Engineer: The target is a bacterial peptidase S24/S26A/S26B/S26C domain-containing protein, with this sequence: MLLSVFKVKGHSMEPFIKEGSLLITSSIPFYIIKPREKDIILFKSQGKTIVKRIVGKEKNTYFVEGDNKSDSKKFGAVSRSDILGRVVLKI

The starting design is a 90-residue minibinder: QNKNYGAQYGMSFFELLEFVFLVEKTKGKKSLEYYKKYMKNKYGVSDDMVENTLNILKKKGVKKVSKKLLKVAKKFFGPAYKYIVKYLLQ

How does it sit on the target?

Analyst: Every structure and binding effect here is a computed prediction, with nothing measured. The binder's first strand and the preceding loop form backbone hydrogen bonds with target Val5, Lys7, Lys9 and Thr49. Its helices cover a largely hydrophobic surface: binder Phe13 lies against target Leu3 and Ile24, binder Ile56 against target Leu22, and binder Phe76 among target Leu2, Leu3, Ser26, Ile28, Pro29 and Val88.

Engineer: With that as the incumbent, what do the binder mutations K3G+F13L do?

Analyst: Predicted affinity is much lower. Binder loop residue Lys3 has no stable contact, and glycine only grazes target Lys52. In helix 1, leucine keeps the phenylalanine's partners, target Leu3 and Ile24, but helix 4 loses contacts with target Leu2 and Leu3. The smaller side chain may support this cluster poorly, though the glycine could also contribute.

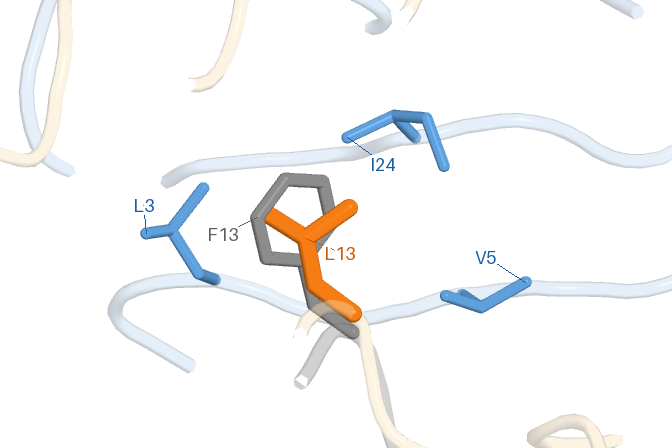
F13L, with the old side chain in gray, the new one in orange, and target Leu3, Val5 and Ile24 in blue. Only one of the repeated predictions is pictured each time, with dashes for its possible hydrogen bonds; the discussion ignores those that don't recur across predictions.

Engineer: What about Q8H+F13R?

Analyst: This variant is expected to be a far weaker binder. In the incumbent, strand residue Gln8 rests on target Phe6, but the variant cannot be placed reliably, so its contacts are unknown. A plausible cause is the cost of burying a charged arginine against target Leu3 and Ile24.

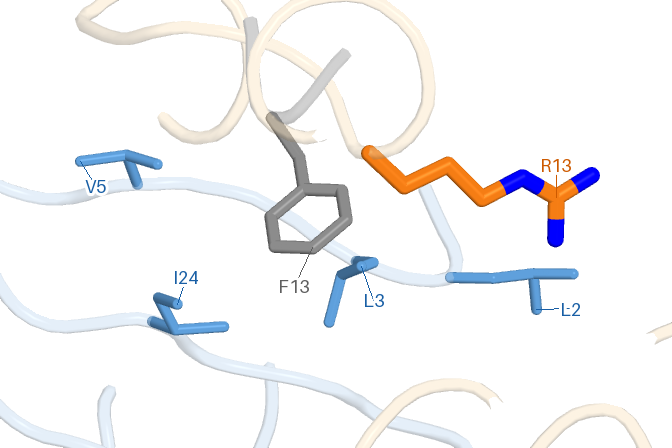
F13R beside target Leu2, Leu3, Val5 and Ile24.

Engineer: And S66A+L89K?

Analyst: The pair is predicted to be advantageous and is carried forward. Binder positions 66, in helix 4, and 89, in helix 5, make no lasting contact with the target before or after, so the contacts don't explain the gain.

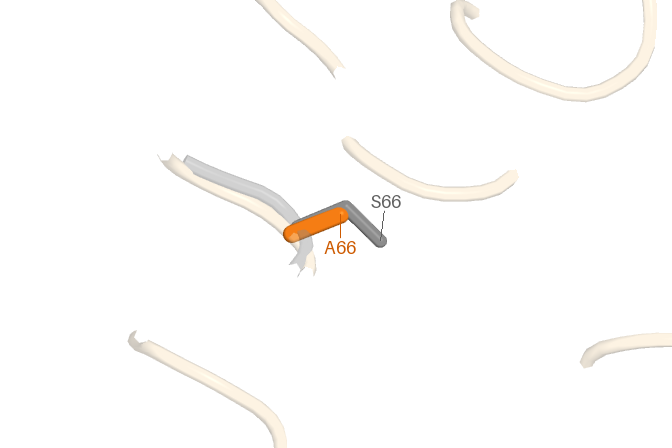
S66A, with no target residue near enough to draw.

Engineer: How does N4M fare?

Analyst: Predicted affinity is about the same, so the incumbent stays. In the binder's loop, Asn4 hydrogen-bonds to target Ser12. Methionine bonds to that serine through its backbone, reaches target Val8, Ile17 and Val51, and pairs with the Val51 backbone. The wider hydrophobic contact brings no evident benefit.

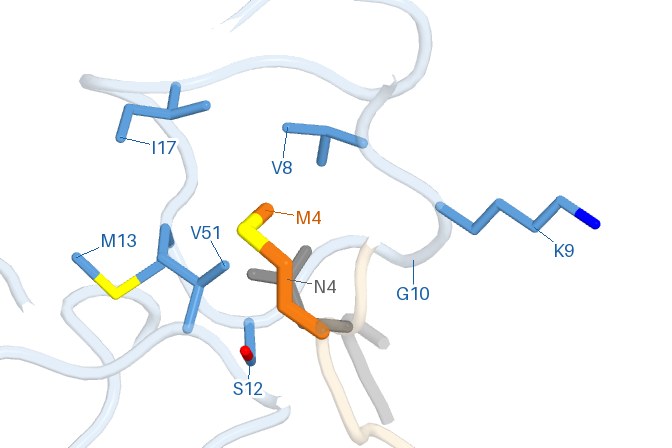
N4M among target Val8, Ser12, Met13, Ile17 and Val51.

Engineer: What happens with K75I?

Analyst: It is predicted to be tolerated, without a gain, and is not kept. Binder Lys75 in helix 4 sits near the similarly charged target Arg86. Isoleucine removes that pairing and finds no regular partner, which suggests the repulsion costs little.

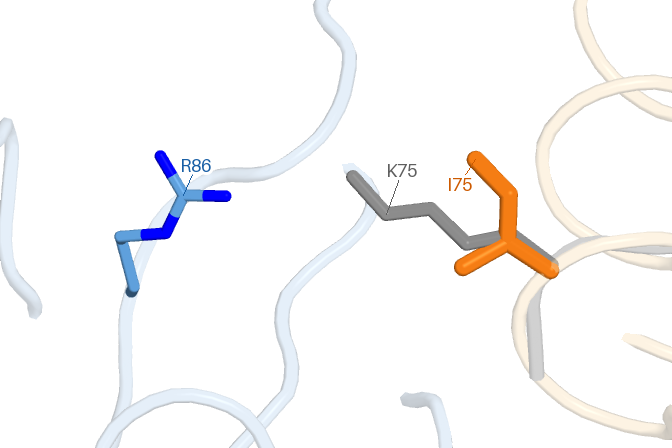
K75I near target Arg86.

Engineer: What does N4W+A7W+F76I give?

Analyst: A variant far inferior to the incumbent by the score. Binder Trp4 loses the hydrogen bond to target Ser12, while binder Trp7 keeps its strand pairing and leans on target Lys7 and Lys9. At binder position 76, isoleucine retains target Leu3 and Ile28 but gives up Ser26, Pro29 and Val88. Underfilling that patch is a likely cost, though either bulky tryptophan could add to it.

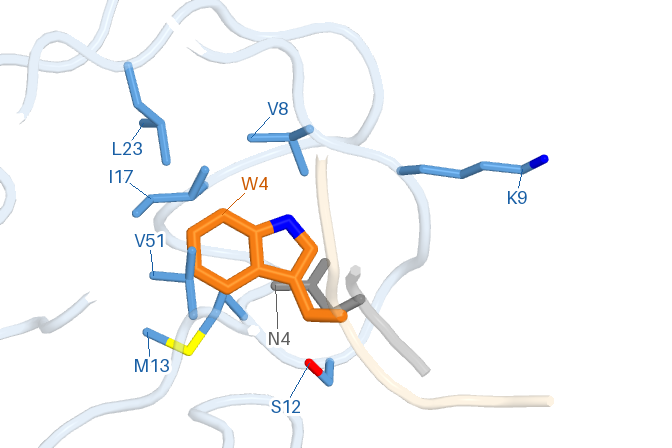
N4W with target Val8, Lys9, Ser12, Met13 and Val51.

Engineer: How about S12I+I56Y+F77M?

Analyst: Together they are predicted to be severely damaging. Binder position 12 only skims the target either way. In helix 3, Tyr56 extends beyond target Leu22 to Gly20, Ser21 and Ile91, hydrogen-bonding to the Ile91 backbone. In helix 4, Met77 loses the phenylalanine's hold on target Leu2 and Leu3. The binder shifts and its loop sheds hydrogen bonds, with no single mutation identifiable as the cause.

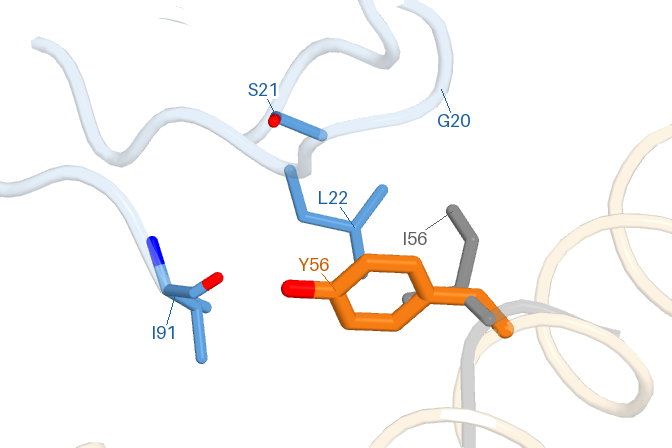
I56Y near target Gly20, Ser21, Leu22 and Ile91, with the old binder overlaid on the new pose.

Engineer: And A7N+K75D?

Analyst: The variant is about level with the incumbent by the score and is set aside. Binder Asn7 keeps alanine's backbone bond to target Lys7. Binder Asp75 removes the like charge near target Arg86 but forms no stable salt bridge, again suggesting that charge matters little there.

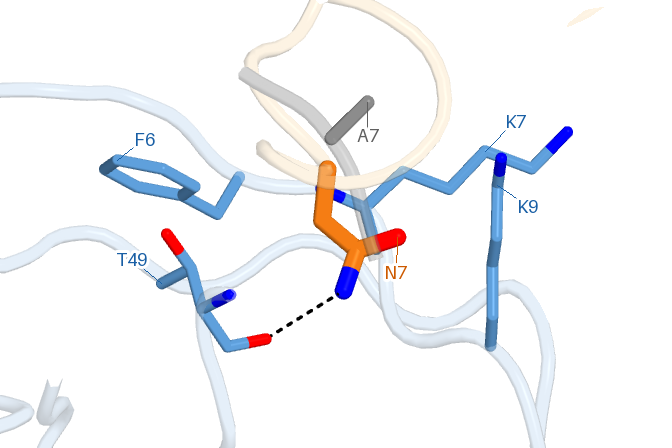
A7N alongside target Phe6, Lys7, Lys9 and Thr49.

Engineer: What comes of F13Q+V65L+F77R?

Analyst: Much lower predicted affinity. The incumbent's Phe13 and Phe77 share target Leu3, and its Val65 in helix 4 meets target Ile91. The variant has no dependable pose to compare. Trading aromatic rings for polar and charged groups probably suits this greasy surface badly, although the mutations aren't separated.

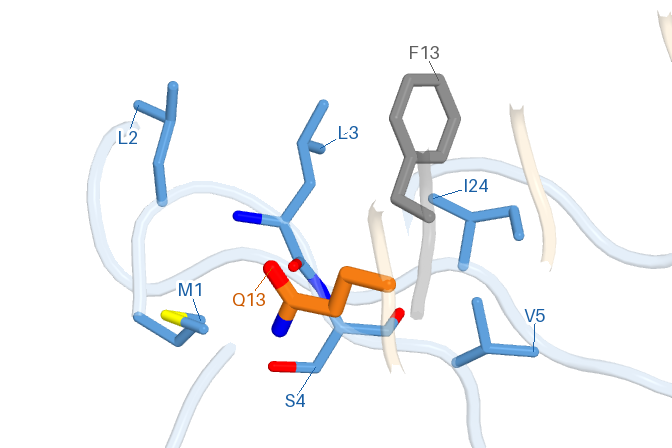
F13Q near target Leu2, Leu3, Val5 and Ile24, with the variant overlaid on the earlier design's pose.

Engineer: What is the effect of Y5Q+S12I+I56F?

Analyst: The result is expected to be a much weaker binder. Binder Tyr5 bonds to the backbone of target Lys9 and lies against Lys9 and Lys48, whereas glutamine only brushes the target. Binder Ile12 makes marginal contact, and Phe56 stays on target Leu22. The pose moves, and the backbone bonds to target Lys9 and Thr49 pass to binder Gly6 and Ala7. Both variants combining S12I with an aromatic residue 56 fare badly, so either feature may be responsible.

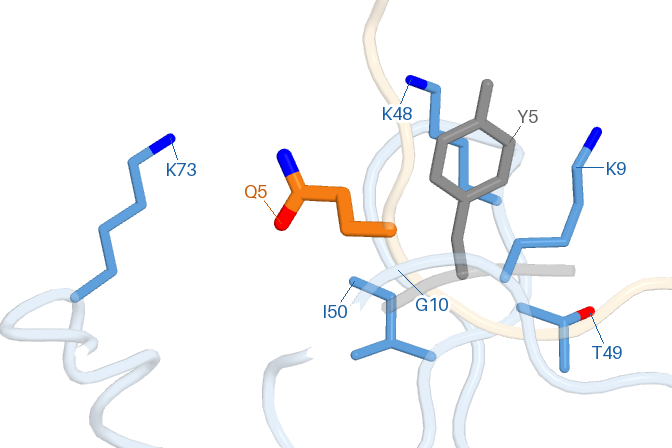
Y5Q with target Lys9, Gly10, Lys48 and Lys73.

Engineer: What about F76V alone?

Analyst: Predicted affinity is lower, so binder Phe76 stays. Like isoleucine, valine reaches target Leu3 and Ile28 but misses Ser26, Pro29 and Val88, and binder Phe77 loses target Leu2. This mutation isolates the position and suggests that a short, branched side chain cannot span the patch as a ring does.

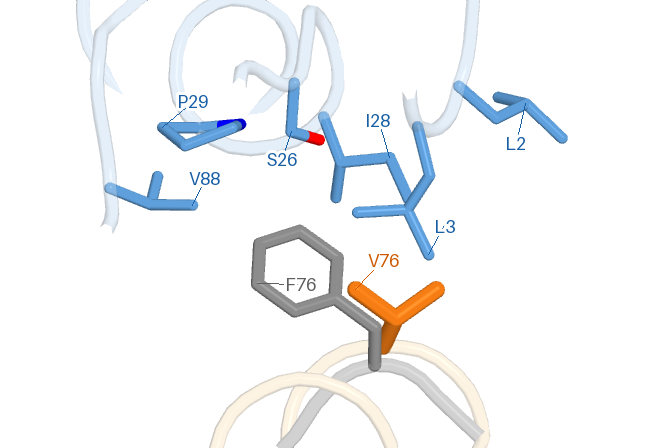
F76V facing target Leu2, Leu3, Ser26, Ile28, Pro29 and Val88.

Engineer: And A7E?

Analyst: It is predicted to be neutral, and the incumbent stands. Glutamate preserves the backbone bond to target Lys7 and adds contact with target Lys9. Alanine, asparagine and glutamate behave alike, so this position probably works mainly through its backbone, though tryptophan's effect remains unresolved.

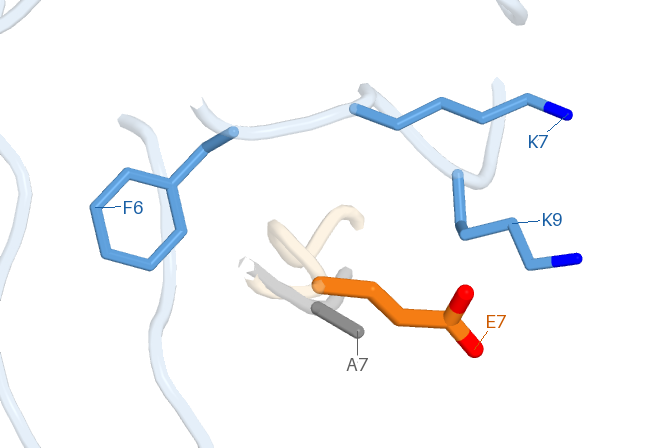
A7E next to target Phe6, Lys7 and Lys9.

Engineer: How does Y9P turn out?

Analyst: It is superior by the score and becomes the incumbent. Binder Tyr9 pairs with the backbone of target Val5 and touches Val5, Lys7 and Leu22. Proline, which has no backbone NH to donate, rests on target Phe6 instead. The strand pairing slips by a residue: binder Gly6 now bonds to target Lys9, and binder Ala7 to target Thr49. This register may fit better, but a similar slip accompanies Y5Q+S12I+I56F, so it guarantees nothing.

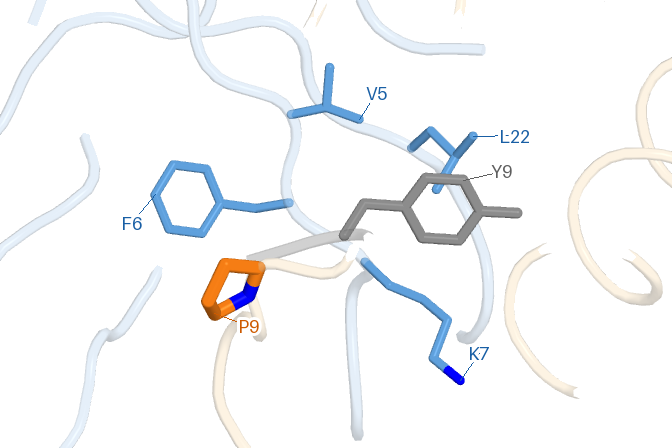
Y9P beside target Val5, Phe6, Lys7 and Leu22.

Engineer: What does S12T do?

Analyst: Predicted affinity is essentially unchanged, and the mutation is dropped. Serine and threonine at this binder strand position both just graze target Val5, so the added methyl group has little to engage.

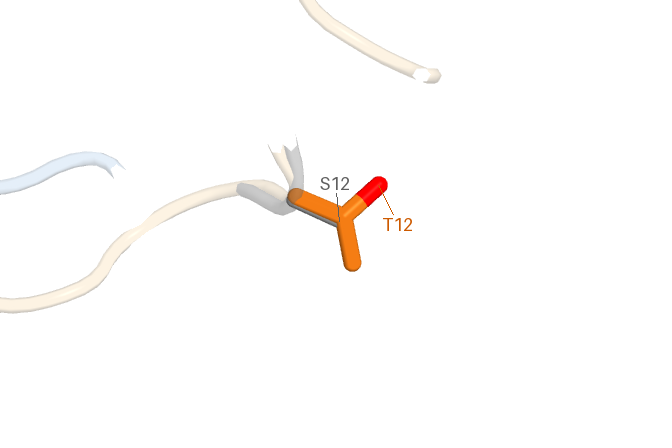
S12T, with no target residue within drawing range.

Engineer: And P9Y+N52L+F76H?

Analyst: The combination is predicted to be tolerated, leaving the incumbent in place. The binder's restored Tyr9 now lies on target Ser4 and Phe6, and binder Gly10 and Met11 gain backbone bonds to target Val5. In helix 3, Leu52 keeps contact with target Lys7 and Gly20 but loses asparagine's hydrogen bond to Gly20. Binder His76 gives up target Leu2 and Pro29, keeps Leu3, Ile28 and Val88, and hydrogen-bonds to Ser26. Another ring may therefore serve here, or gains and losses may cancel.

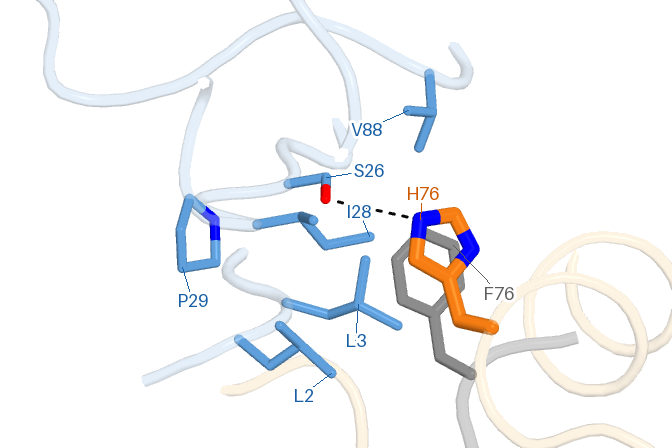
F76H among target Leu2, Leu3, Ser26, Ile28, Pro29 and Val88.

Engineer: What about P9Y+I56V+Y83A?

Analyst: This variant is expected to be a stronger binder and takes over as incumbent. Tyrosine again adds target Ser4 to proline's Phe6 contact, with binder Gly10 and Met11 pairing to target Val5. The smaller Val56 keeps isoleucine's partners, target Leu22 and Ile91, while binder position 83 in helix 5 has no persistent contact either way. The longer strand pairing may help, but the previous variant has it without a net gain, so credit can't be assigned.

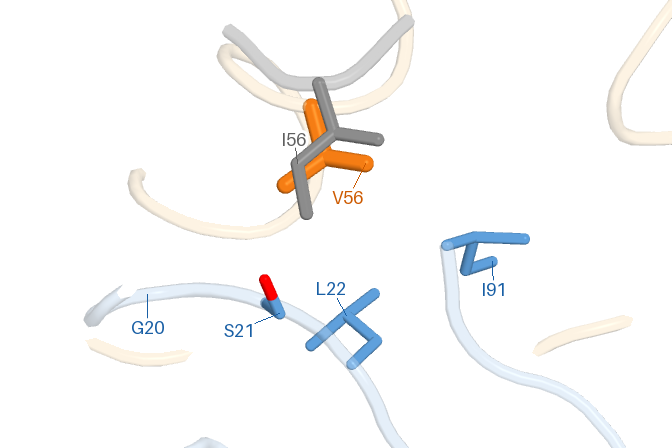
I56V against target Gly20, Ser21, Leu22 and Ile91.

Engineer: How does Q8M compare?

Analyst: It roughly ties with the incumbent by the score, so binder Gln8 remains. Both residues pair with the backbone of target Lys7, and methionine's extra contact with target Lys9 appears to add little.

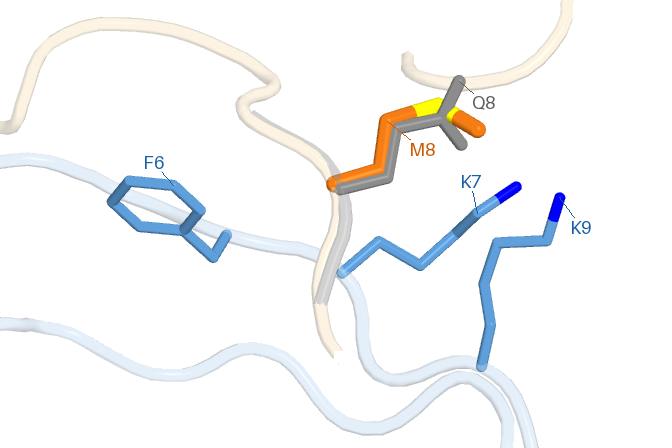
Q8M near target Phe6, Lys7 and Lys9.

Engineer: And V56T?

Analyst: Predicted affinity holds about steady, and valine is retained. Threonine is similar in shape but more polar, and it only brushes target Gly20, Leu22 and Ile91. Binder Lys60 regains contact with target Ile91, which might offset the looser fit.

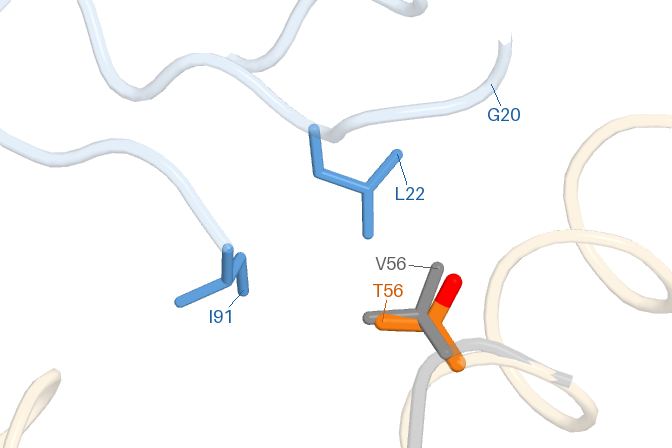
V56T with target Gly20, Leu22 and Ile91.

Engineer: Which design is best overall?

Analyst: The one carrying I56V+S66A+Y83A+L89K, with binder position 9 back to tyrosine. Its predicted affinity is far higher than the starting design's, and its interface is modelled with confidence. Of the mutated residues, only Val56 steadily touches the target, so direct contacts explain little of the gain.

Its sequence is: QNKNYGAQYGMSFFELLEFVFLVEKTKGKKSLEYYKKYMKNKYGVSDDMVENTLNVLKKKGVKKVAKKLLKVAKKFFGPAYKAIVKYLKQ

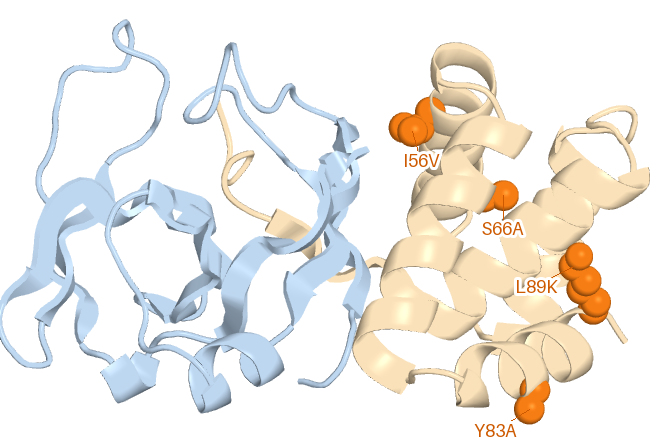
The final complex, with the target in pale blue, the binder in pale orange, and side chains that differ from the start as orange spheres.

Engineer: So what does this target want from a binder?

Analyst: The predictions favor backbone pairing beside a hydrophobic cluster. Binder residues 6 to 11 run along target Val5, Lys7, Lys9 and Thr49, and extra side-chain contact at binder positions 4, 7 and 8 brings no clear gain.

In the cluster, they favor phenylalanines at binder positions 13, 76 and 77, surrounding target Leu3. The evidence is cleanest at 76, where the ring reaches across to target Ser26, Pro29 and Val88, and histidine may be an alternative. Support for 13 and 77 comes only from combined mutations. Binder position 56 suits a modest, branched side chain over target Leu22 and Ile91, while charge at binder position 75 seems unimportant.

They argue against short aliphatic residues at 76 and, less certainly, against losing the rings at 13 or 77, putting charge into that cluster, or combining an aromatic residue at 56 with isoleucine at 12.